# Antibody interface with a RelE/StbE family toxin

The target was a RelE/StbE family mRNA interferase toxin from a type II toxin-antitoxin system of an unclassified Candidatus Peregrinibacteria organism. The sequence used may cover only one domain.

Target sequence: MLNIKYHRQFIKQFKKIPDEIQKKLIGLENIFQINPLEPRLRCKKLAGKLKNKYSFRITGEYRLIFEFISDKEALFLNIEHRKDIYKN

Starting antibody Fv: VH: QVQLQQSGPDVVRPGVSVKISCKGSGYTFTYYPMHWVKQSHAKSLEWIGVIVPVDGITKYNQKFKGKAAITVDKSSSTAYLELARLTSEDSAIYYCASVRNRDYDVYWGQGTSVTVSS VL: DIVLTQSPATLSVTPGDSVSLSCRASQTISDYLHWYQQKSHESPRLLIKYASTLESGIPSRFSGSGSGTDFTLSINSVETEDFGMYFCQQTYDLPLTFGAGTKLELK

Here is the predicted structure of the unmutated complex.
């Protein structure tokens, strides 16, 4: 089982997303803790300036960015929305 | 209100199997892990394992592999613990517990007494 | 497996006393330690999560401290409803494990 820590930015963003997305993320988080390799999560390793970061999909419009602190811990960094993808 | 309702007590003979149920209500059953815990006459608590209902992924305490099987029926929001080839060492109270959200919010069933007697 | 050692096994007190219960882990578990109360014929009740966070609805006379391997549950001014068993549990690594418990009883 993987333990999860939360970055302050993640906590702030979590409070602002729609309730439906919050509830879905809670469910996916529980799956992630038991099996981070679950295909439904669509976990993938990121490249470039996000080297050593990972993401998993919450919905078609939201994804979660995280990193592994250790083999026992992950840190949830932030939530990305589809519109924020276009700002770069 | 989150509620976990377990099946009633069982008195069984050695060598048979028992299946304990745990029905969840007041929450989205499929999104929260369900744990099973044994409490023996020595009052010690032992974690048996966990299931994530949405996909049926399980993890077991090695001590209970071959003894315990954890399953779910998503349509009835019910988790099951099956105990095989019972001996007197299996006499205990068995709890289900739902772990909710990242804040470690936990709800327990009322417990199911299993008594193995010859 | 991570072993949690609770001490004392039994603690006899008079209502109004302040007490401390110890839980020691066989390896570092960071802050992934939780405290439960269990009264006779009842399910465990979560008191403290993540070593020091008071669960919603739990009286403020309960508090937790510690990290790594040494953890303490404190009860300031014990009340009669506080008598029962107290267990620590770790969620750092599988299998999840519990201490053997401390019985808090009337002197």
């Amino acid at each position: 089982m993987l333990n999860i820590k939360y970055h302050r930015q993640f906590i702030k963003q979590f409070k602002k997303i729609p309730d439906e997305i919050q509830k879905k993320l809670i469910g996916l988080e529980n799956i992630f803790q038991i099996n981070p390799l679950e295909p439904r999560l669509r976990c993938k390793k990121l490249a470039g300036k996000l080297k050593n970061k990972y993401s998993f999909r919450i919905t078609g419009e939201y994804r979660l960015i995280f990193e592994f602190i250790s083999d026992k811990e992950a840190l949830f960094l932030n939530i990305e929305h589809r519109k924020d993808i276009y700002k770069n | 209100q989150v509620q976990l309702q377990q099946s009633g007590p069982d008195v069984v003979r050695p060598g048979v199997s028992v299946k304990i149920s745990c029905k969840g209500s007041g929450y989205t059953f499929t999104y929260y892990p369900m744990h099973w815990v044994k409490q023996s006459h020595a009052k010690s608590l032992e974690w048996i394992g966990v299931i994530v209902p949405v996909d049926g992924i399980t993890k077991y305490n090695q001590k209970f592999k071959g003894k315990a099987a954890i399953t779910v029926d998503k349509s009835s929001s019910t988790a099951y613990l099956e105990l095989a080839r019972l001996t007197s060492e299996d006499s205990a109270i068995y709890y289900c517990a739902s772990v909710r959200n990242r804040d470690y919010d936990v709800y327990w069933g009322q417990g199911t007494s299993v008594t193995v007697s010859s | 497996d991570i072993v949690l050692t609770q001490s004392p096994a039994t603690l006899s007190v008079t209502p109004g006393d302040s007490v401390s219960l110890s839980c020691r882990a066989s390896q570092t578990i960071s802050d992934y330690l939780h405290w439960y109360q269990q009264k006779s014929h009842e399910s465990p009740r979560l008191l403290i999560k993540y070593a020091s966070t008071l669960e919603s609805g739990i009286p403020s006379r309960f508090s937790g401290s510690g990290s790594g391997t040494d953890f303490t549950l404190s009860i300031n001014s014990v009340e009669t409803e506080d008598f029962g068993m107290y267990f620590c549990q770790q969620t750092y690594d599988l299998p999840l494990t519990f201490g053997a418990g401390t019985k808090l009883e009337l002197k």

The site combined a helical face, including I26, N30, I31 and I34, with the N-terminal stretch from M1 to Y6 and the nearby K72 and E73. The heavy chain (HC) initially covered the helical face, while the light chain (LC) met M1, N3, K5, K72 and E73.

Antibody residues carry HC or LC and are numbered sequentially along each chain; residues without a prefix belong to the target. Each mutant was built from and compared with the parent, meaning the best design at that point. All structures were predicted, and every shift in binding was computed from them rather than measured.

## HC loops along the helical face

HC Y32N, in CDR-H1, was predicted to be harmless, with no gain over the parent. The tyrosine had rested against I26, whereas the smaller asparagine only grazed N30. The ring's contact therefore seemed dispensable. Like every mutant that merely tied, this one was not carried forward.

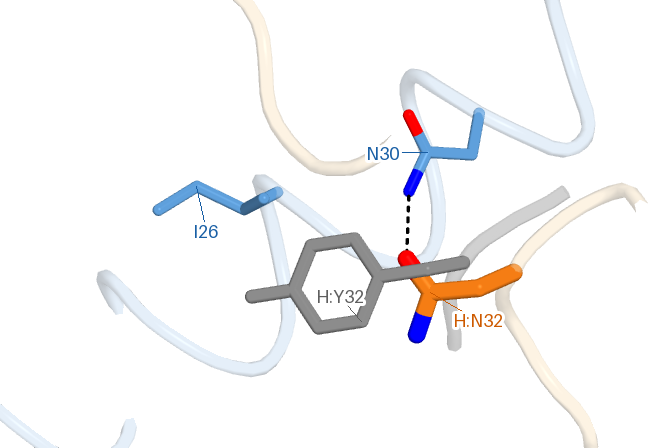
HC Y32N near I26 and N30, with the old side chain in gray, the new one in orange and target residues in blue. In every panel, a dashed line is a polar contact in that particular model; a bond that most other predictions lack is treated as absent in the text.

Combining HC Y31H, HC Y32W and HC V99A left the ranking about where it was. The histidine kept the contact with G27 and the backbone hydrogen bond to N30, which needs no particular side chain, and it also reached K23. The tryptophan lay against I26 as the tyrosine had. HC position 99, in CDR-H3, made no lasting target contact as either valine or alanine.

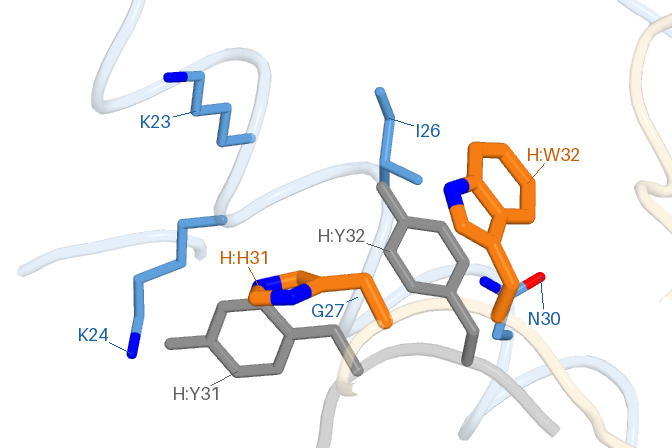
HC Y31H and HC Y32W with target residues K23, K24, I26, G27 and N30.

The mutant carrying HC P33G and HC I57L ranked lower and was dropped. In the parent, the CDR-H1 proline sat against N30 and the CDR-H2 isoleucine against I34 and N35. The mutant could not be placed reliably, so its contacts were unknown. Glycine may have loosened the loop, or leucine's different branching may have fitted poorly.

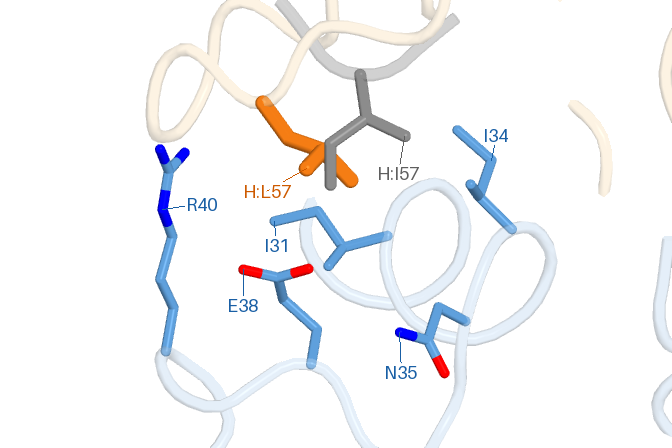
HC I57L beside target residues I31, I34, N35, E38 and R40.

HC Y32M was predicted to be tolerated, and the parent stayed. Methionine gave up the ring's contact with I26 and only brushed N30, while HC R102 gained a salt bridge to E29. With asparagine, tryptophan and methionine all ranking like tyrosine, this position appeared to contribute little.

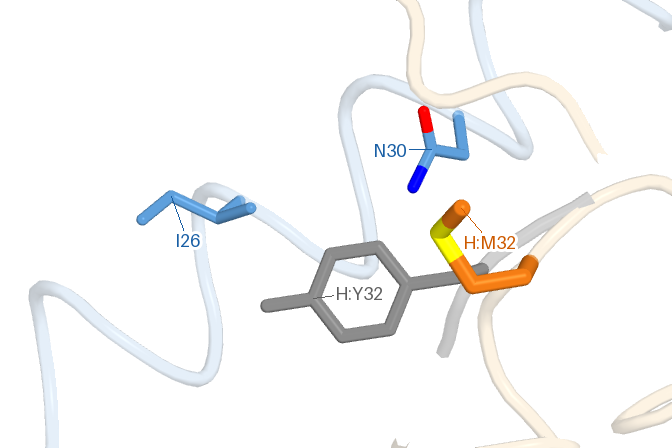
HC Y32M with target residues I26 and N30.

Together, HC D55M and LC S30R were predicted to be severely damaging and were not kept. The CDR-H2 aspartate had formed a salt bridge with R40, although it also lay near the like-charged E38. The CDR-L1 serine had scarcely reached K5. No dependable pose emerged for the mutant, so the contacts could not show whether either longer side chain was responsible.

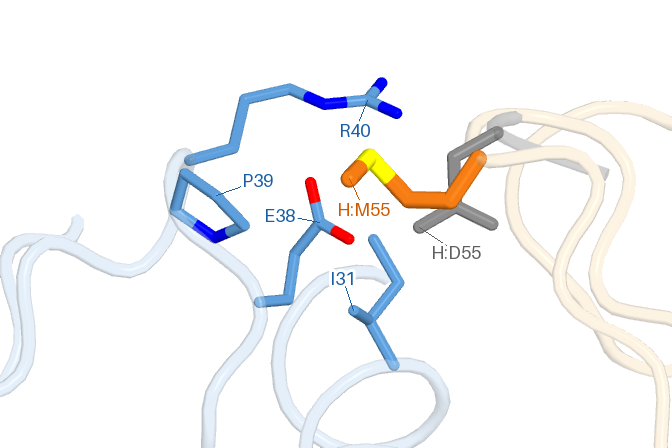
HC D55M, laid onto the parent's pose, with target residues I31, E38, P39 and R40.

## LC loops beside N3, K72 and E73

LC Y92W, in CDR-L3, ranked level with the parent. Tryptophan preserved the backbone hydrogen bond to N3 and the packing against K72, and its larger ring extended to E73. A salt bridge between HC R102 and E29 appeared as well, but the additions brought no clear predicted benefit.

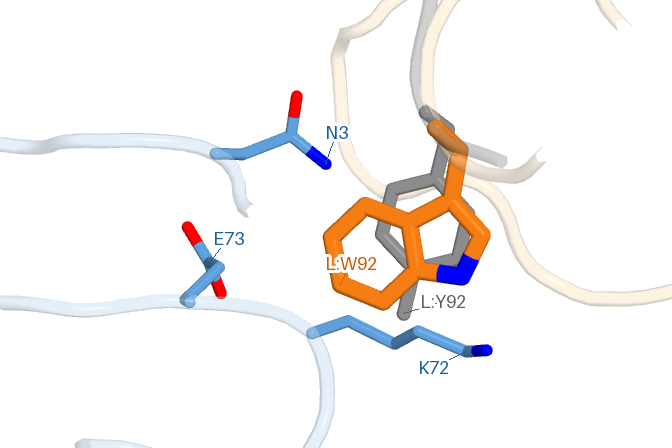
LC Y92W with target residues N3, K72 and E73.

With LC Y92M, the modelled interaction was essentially unchanged. Methionine held the same contacts with N3 and K72 as tyrosine, and HC N101 settled against Q33. An aromatic ring seemed unnecessary here, probably because the hydrogen bond involved the backbone and a flexible nonpolar chain could also lie along the lysine.

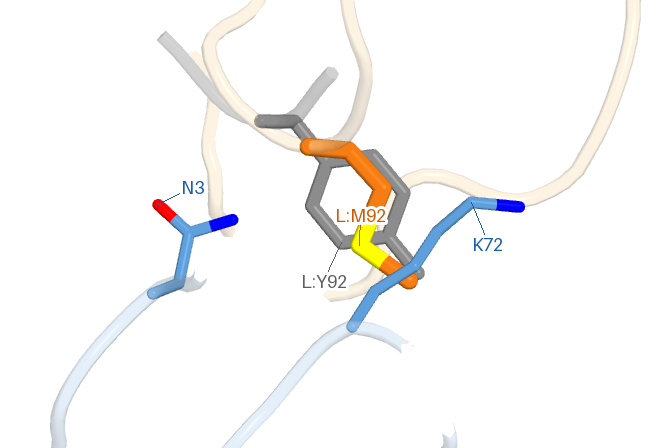
LC Y92M with target residues N3 and K72.

LC S30K was predicted to bind more tightly and became the parent. Where serine had made only glancing contact with K5, lysine lay against E73 and formed a salt bridge with it. Its length and positive charge probably let it use an acidic partner beyond serine's reach. Arginine had been tried here only alongside HC D55M, so that result did not show how arginine alone would fare.

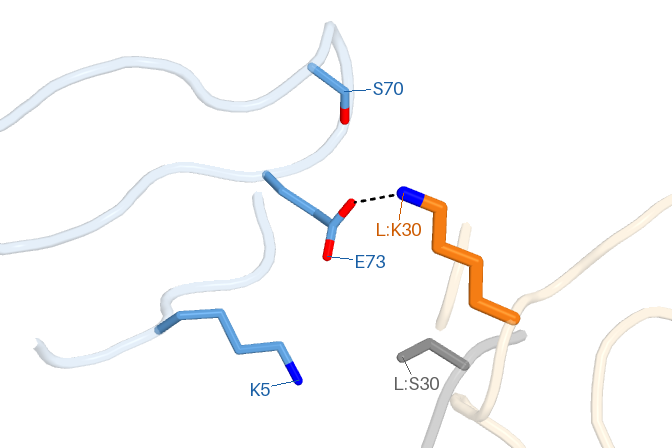
LC S30K with target residues K5, S70 and E73.

## The surface around N30 and Q33, and its flanks

HC P33K, HC D55N and HC D103N together made the modelled interaction much stronger, and all three were carried forward. Proline had simply rested on N30. Lysine stretched across M1, N30 and I34 and hydrogen-bonded to N30 and Q33, whose carbonyl oxygens suit an ammonium donor.

HC N55 kept the aspartate's contact with I31, losing both the salt bridge to R40 and the charge repulsion near E38. HC position 103 stayed clear of the target before and after. Elsewhere, HC Y32 left I26, HC V50 left I34 and LC L96 left M1. The lysine's new bonds offered the most visible explanation, but its share could not be separated from the removal of the negative charges.

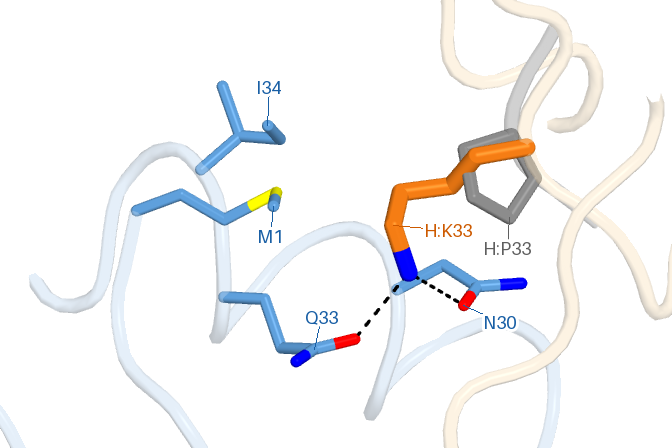
HC P33K among target residues M1, N30, Q33 and I34.

A mutant with HC K33G, HC N101P and LC Y92L ranked far below this parent. Glycine retained only a backbone hydrogen bond to N30. Proline touched N30 and Q33 but could not replace the asparagine's hydrogen bonds to Y6, Q33 and the backbone of I4. Leucine kept the tyrosine's contacts with N3 and K72. HC V52 gained I31, while LC D31 lost its salt bridge to K5 and LC Y32 its packing there. The missing polar bonds were a plausible cause of the drop.

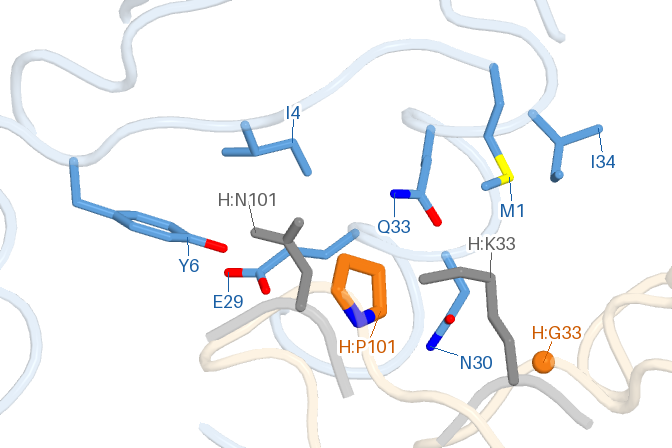
HC N101P and HC K33G with target residues M1, I4, Y6, E29, N30, Q33 and I34.

The combination of HC Y31F, HC Y32K and LC D31W was predicted to bind far more weakly. In the parent, HC Y31 lay against K23 and I26 with a backbone hydrogen bond to N30, HC Y32 skimmed N30, and LC D31 paired with K5. The mutant's placement was too uncertain to interpret. Replacing a salt-bridging aspartate with bulky tryptophan may have hurt, though the HC changes could also have contributed.

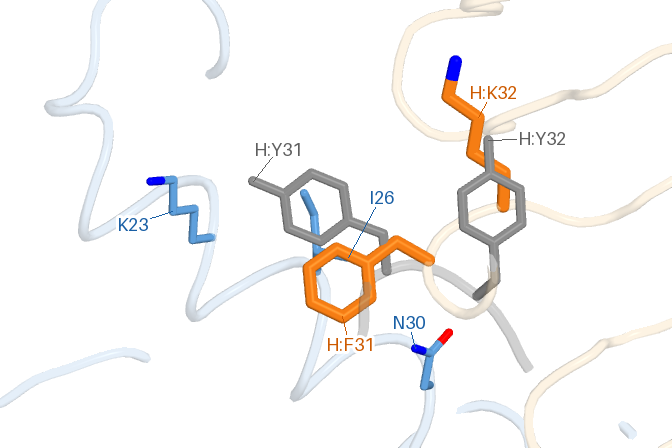
HC Y31F and HC Y32K with target residues K23, I26 and N30.

## CDR-H3 and the surrounding loops

Pairing HC R100N with LC L94F weakened the modelled interaction. The arginine had just reached I26, and asparagine made no stable contact. Phenylalanine kept the leucine's contact with M1 and added I34, and LC D93 gained a hydrogen bond to the M1 backbone. However, HC K33 lost M1 and HC N101 lost its bond to Y6. The larger ring may have crowded these neighbours, although neither change was tested alone.

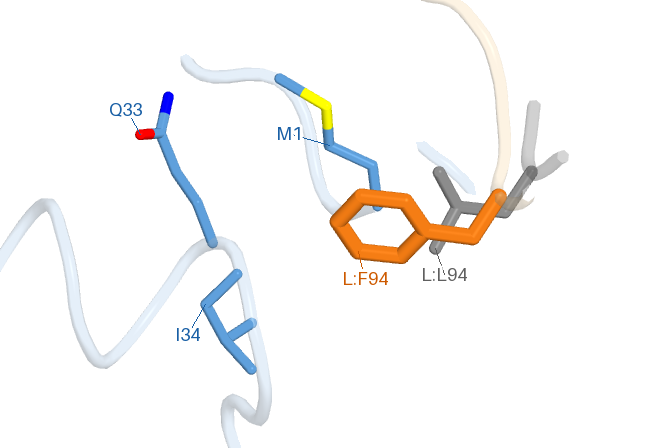
LC L94F with target residues M1, Q33 and I34.

HC V106I was predicted to be neutral. Neither valine nor isoleucine engaged the target from this CDR-H3 position, which fitted the lack of effect. HC R100 came to rest against I26, without a clear shift in rank.

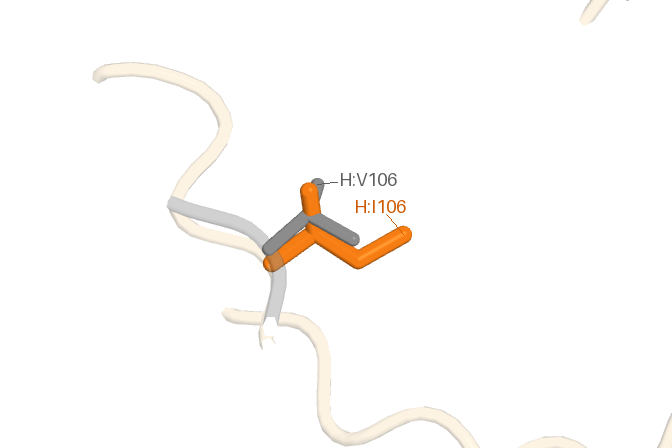
HC V106I, with no target residue close enough to be drawn.

LC Y32I, in CDR-L1, was predicted to be very harmful on its own. Tyrosine had lain across N3, K5 and E73 and hydrogen-bonded to E73. Isoleucine still touched N3 and E73 but lost both K5 and the hydrogen bond, and a new contact between LC L96 and M1 did not compensate. The position appeared to need a broad ring with a polar tip, which a short, branched hydrocarbon could not supply.

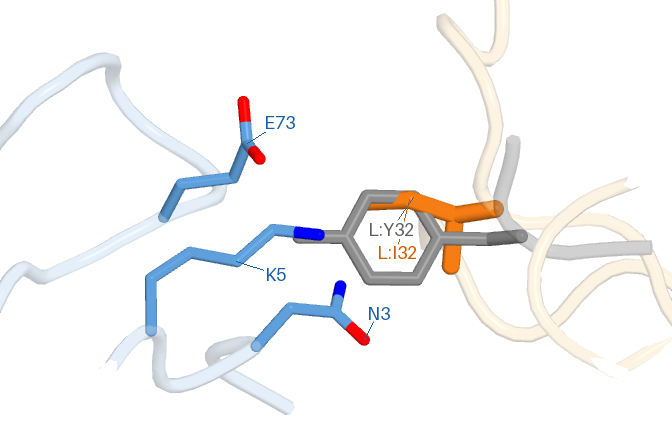
LC Y32I with target residues N3, K5 and E73.

HC N55D with LC K30I ranked lower than the parent. Aspartate stayed against I31 and restored the salt bridge to R40, while isoleucine lost the bridge to E73 and hardly reached that residue. Given the earlier result for LC S30K, losing the lysine probably mattered. Returning a negative charge to the neighbourhood of E38 may also have offset the attraction to R40.

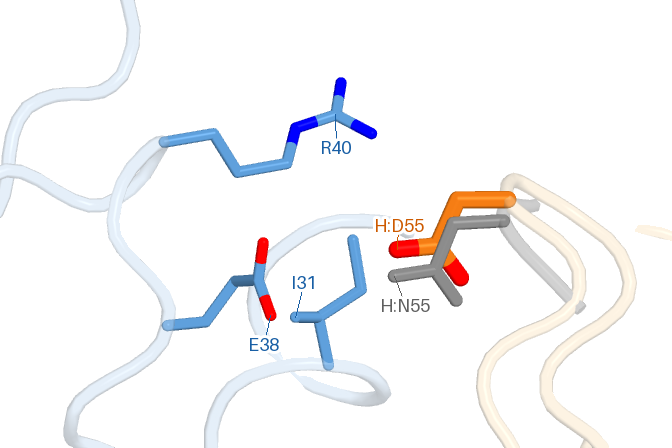
HC N55D with target residues I31, E38 and R40.

The modelled interaction became much weaker with HC K33G, LC T91N and LC L94W. Glycine reduced the lysine's network to a faint contact with N30. In CDR-L3, asparagine exchanged the threonine's backbone hydrogen bond to N3 for packing against M1, and tryptophan covered I34 as well as M1. HC I57 gained E38, but HC N101 lost its bond to Y6, LC D31 its bridge to K5 and LC Y32 its packing against K5. Those K5 contacts had also gone in the earlier HC K33G mutant, suggesting that the lysine helped seat the whole Fv.

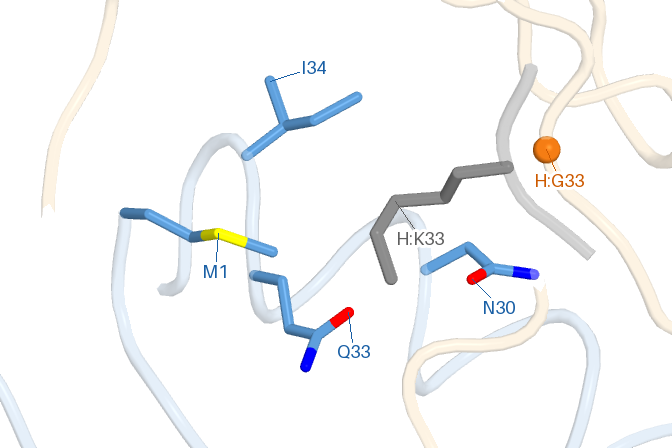
HC K33G with target residues M1, N30, Q33 and I34.

HC R100F with LC T91S was predicted to be advantageous, and both changes were kept. Phenylalanine packed against I26, which arginine had only skimmed, and a nonpolar ring is a natural partner for that side chain. Serine lost the threonine's backbone hydrogen bond and stayed only loosely near N3. HC R102 gained contact with F10, while HC K33 no longer lay against I34. Better hydrophobic packing by CDR-H3 was a plausible explanation, but the changes were not tested separately.

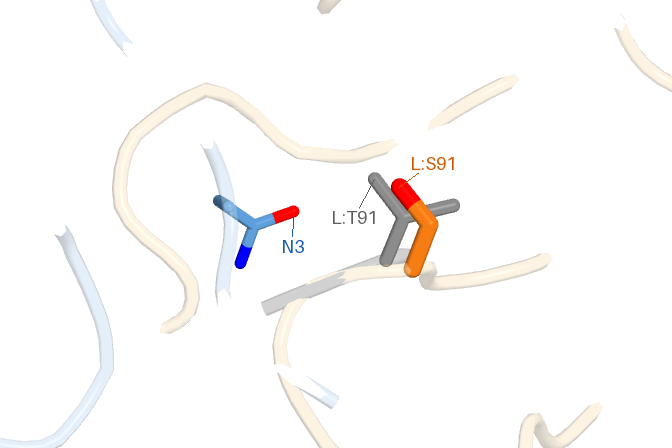
LC T91S beside target residue N3.

## The assembled interface

This last mutant was the best design overall and ranked far above the start. It carried HC P33K, HC D55N, HC R100F, HC D103N, LC S30K and LC T91S, and its interface was predicted with confidence.

Final Fv: VH: QVQLQQSGPDVVRPGVSVKISCKGSGYTFTYYKMHWVKQSHAKSLEWIGVIVPVNGITKYNQKFKGKAAITVDKSSSTAYLELARLTSEDSAIYYCASVFNRNYDVYWGQGTSVTVSS VL: DIVLTQSPATLSVTPGDSVSLSCRASQTIKDYLHWYQQKSHESPRLLIKYASTLESGIPSRFSGSGSGTDFTLSINSVETEDFGMYFCQQSYDLPLTFGAGTKLELK

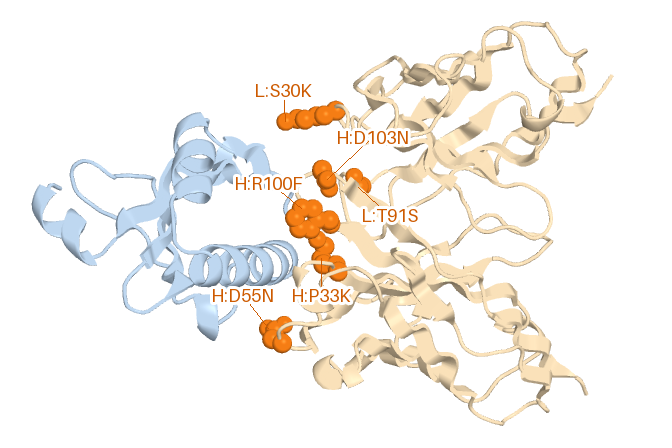
The whole final complex, with the target in pale blue, the binder in pale orange and side chains that differ from the start as orange spheres.

## What the predictions favored

The clearest evidence, from single changes, concerned E73. The predictions favored lysine at LC 30 to pair with its charge, and tyrosine at LC 32 to hydrogen-bond to it while also engaging N3 and K5. Nearby, LC D93 paired with K72 and LC L94 covered M1.

On the helical face, the evidence came from combined changes. The higher-ranking designs had a long hydrogen-bond donor, HC K33, reaching N30 and Q33, and a small amide, HC N101, bonding to Y6 and Q33. Around them, nonpolar HC F100 and HC I57 covered I26 and I34, and neutral HC N55 met I31. HC R102 lay against Y6, F10 and F14 while pairing with E29.

HC 32 and LC 92 accepted several side chains without predicted gain, so extra contact alone was not enough. The predictions argued most directly against replacing LC Y32 with a short aliphatic residue. They also disfavored every combination containing glycine at HC 33 or a large aromatic at LC 94, as well as those that put a nonpolar residue in place of LC K30 or LC D31.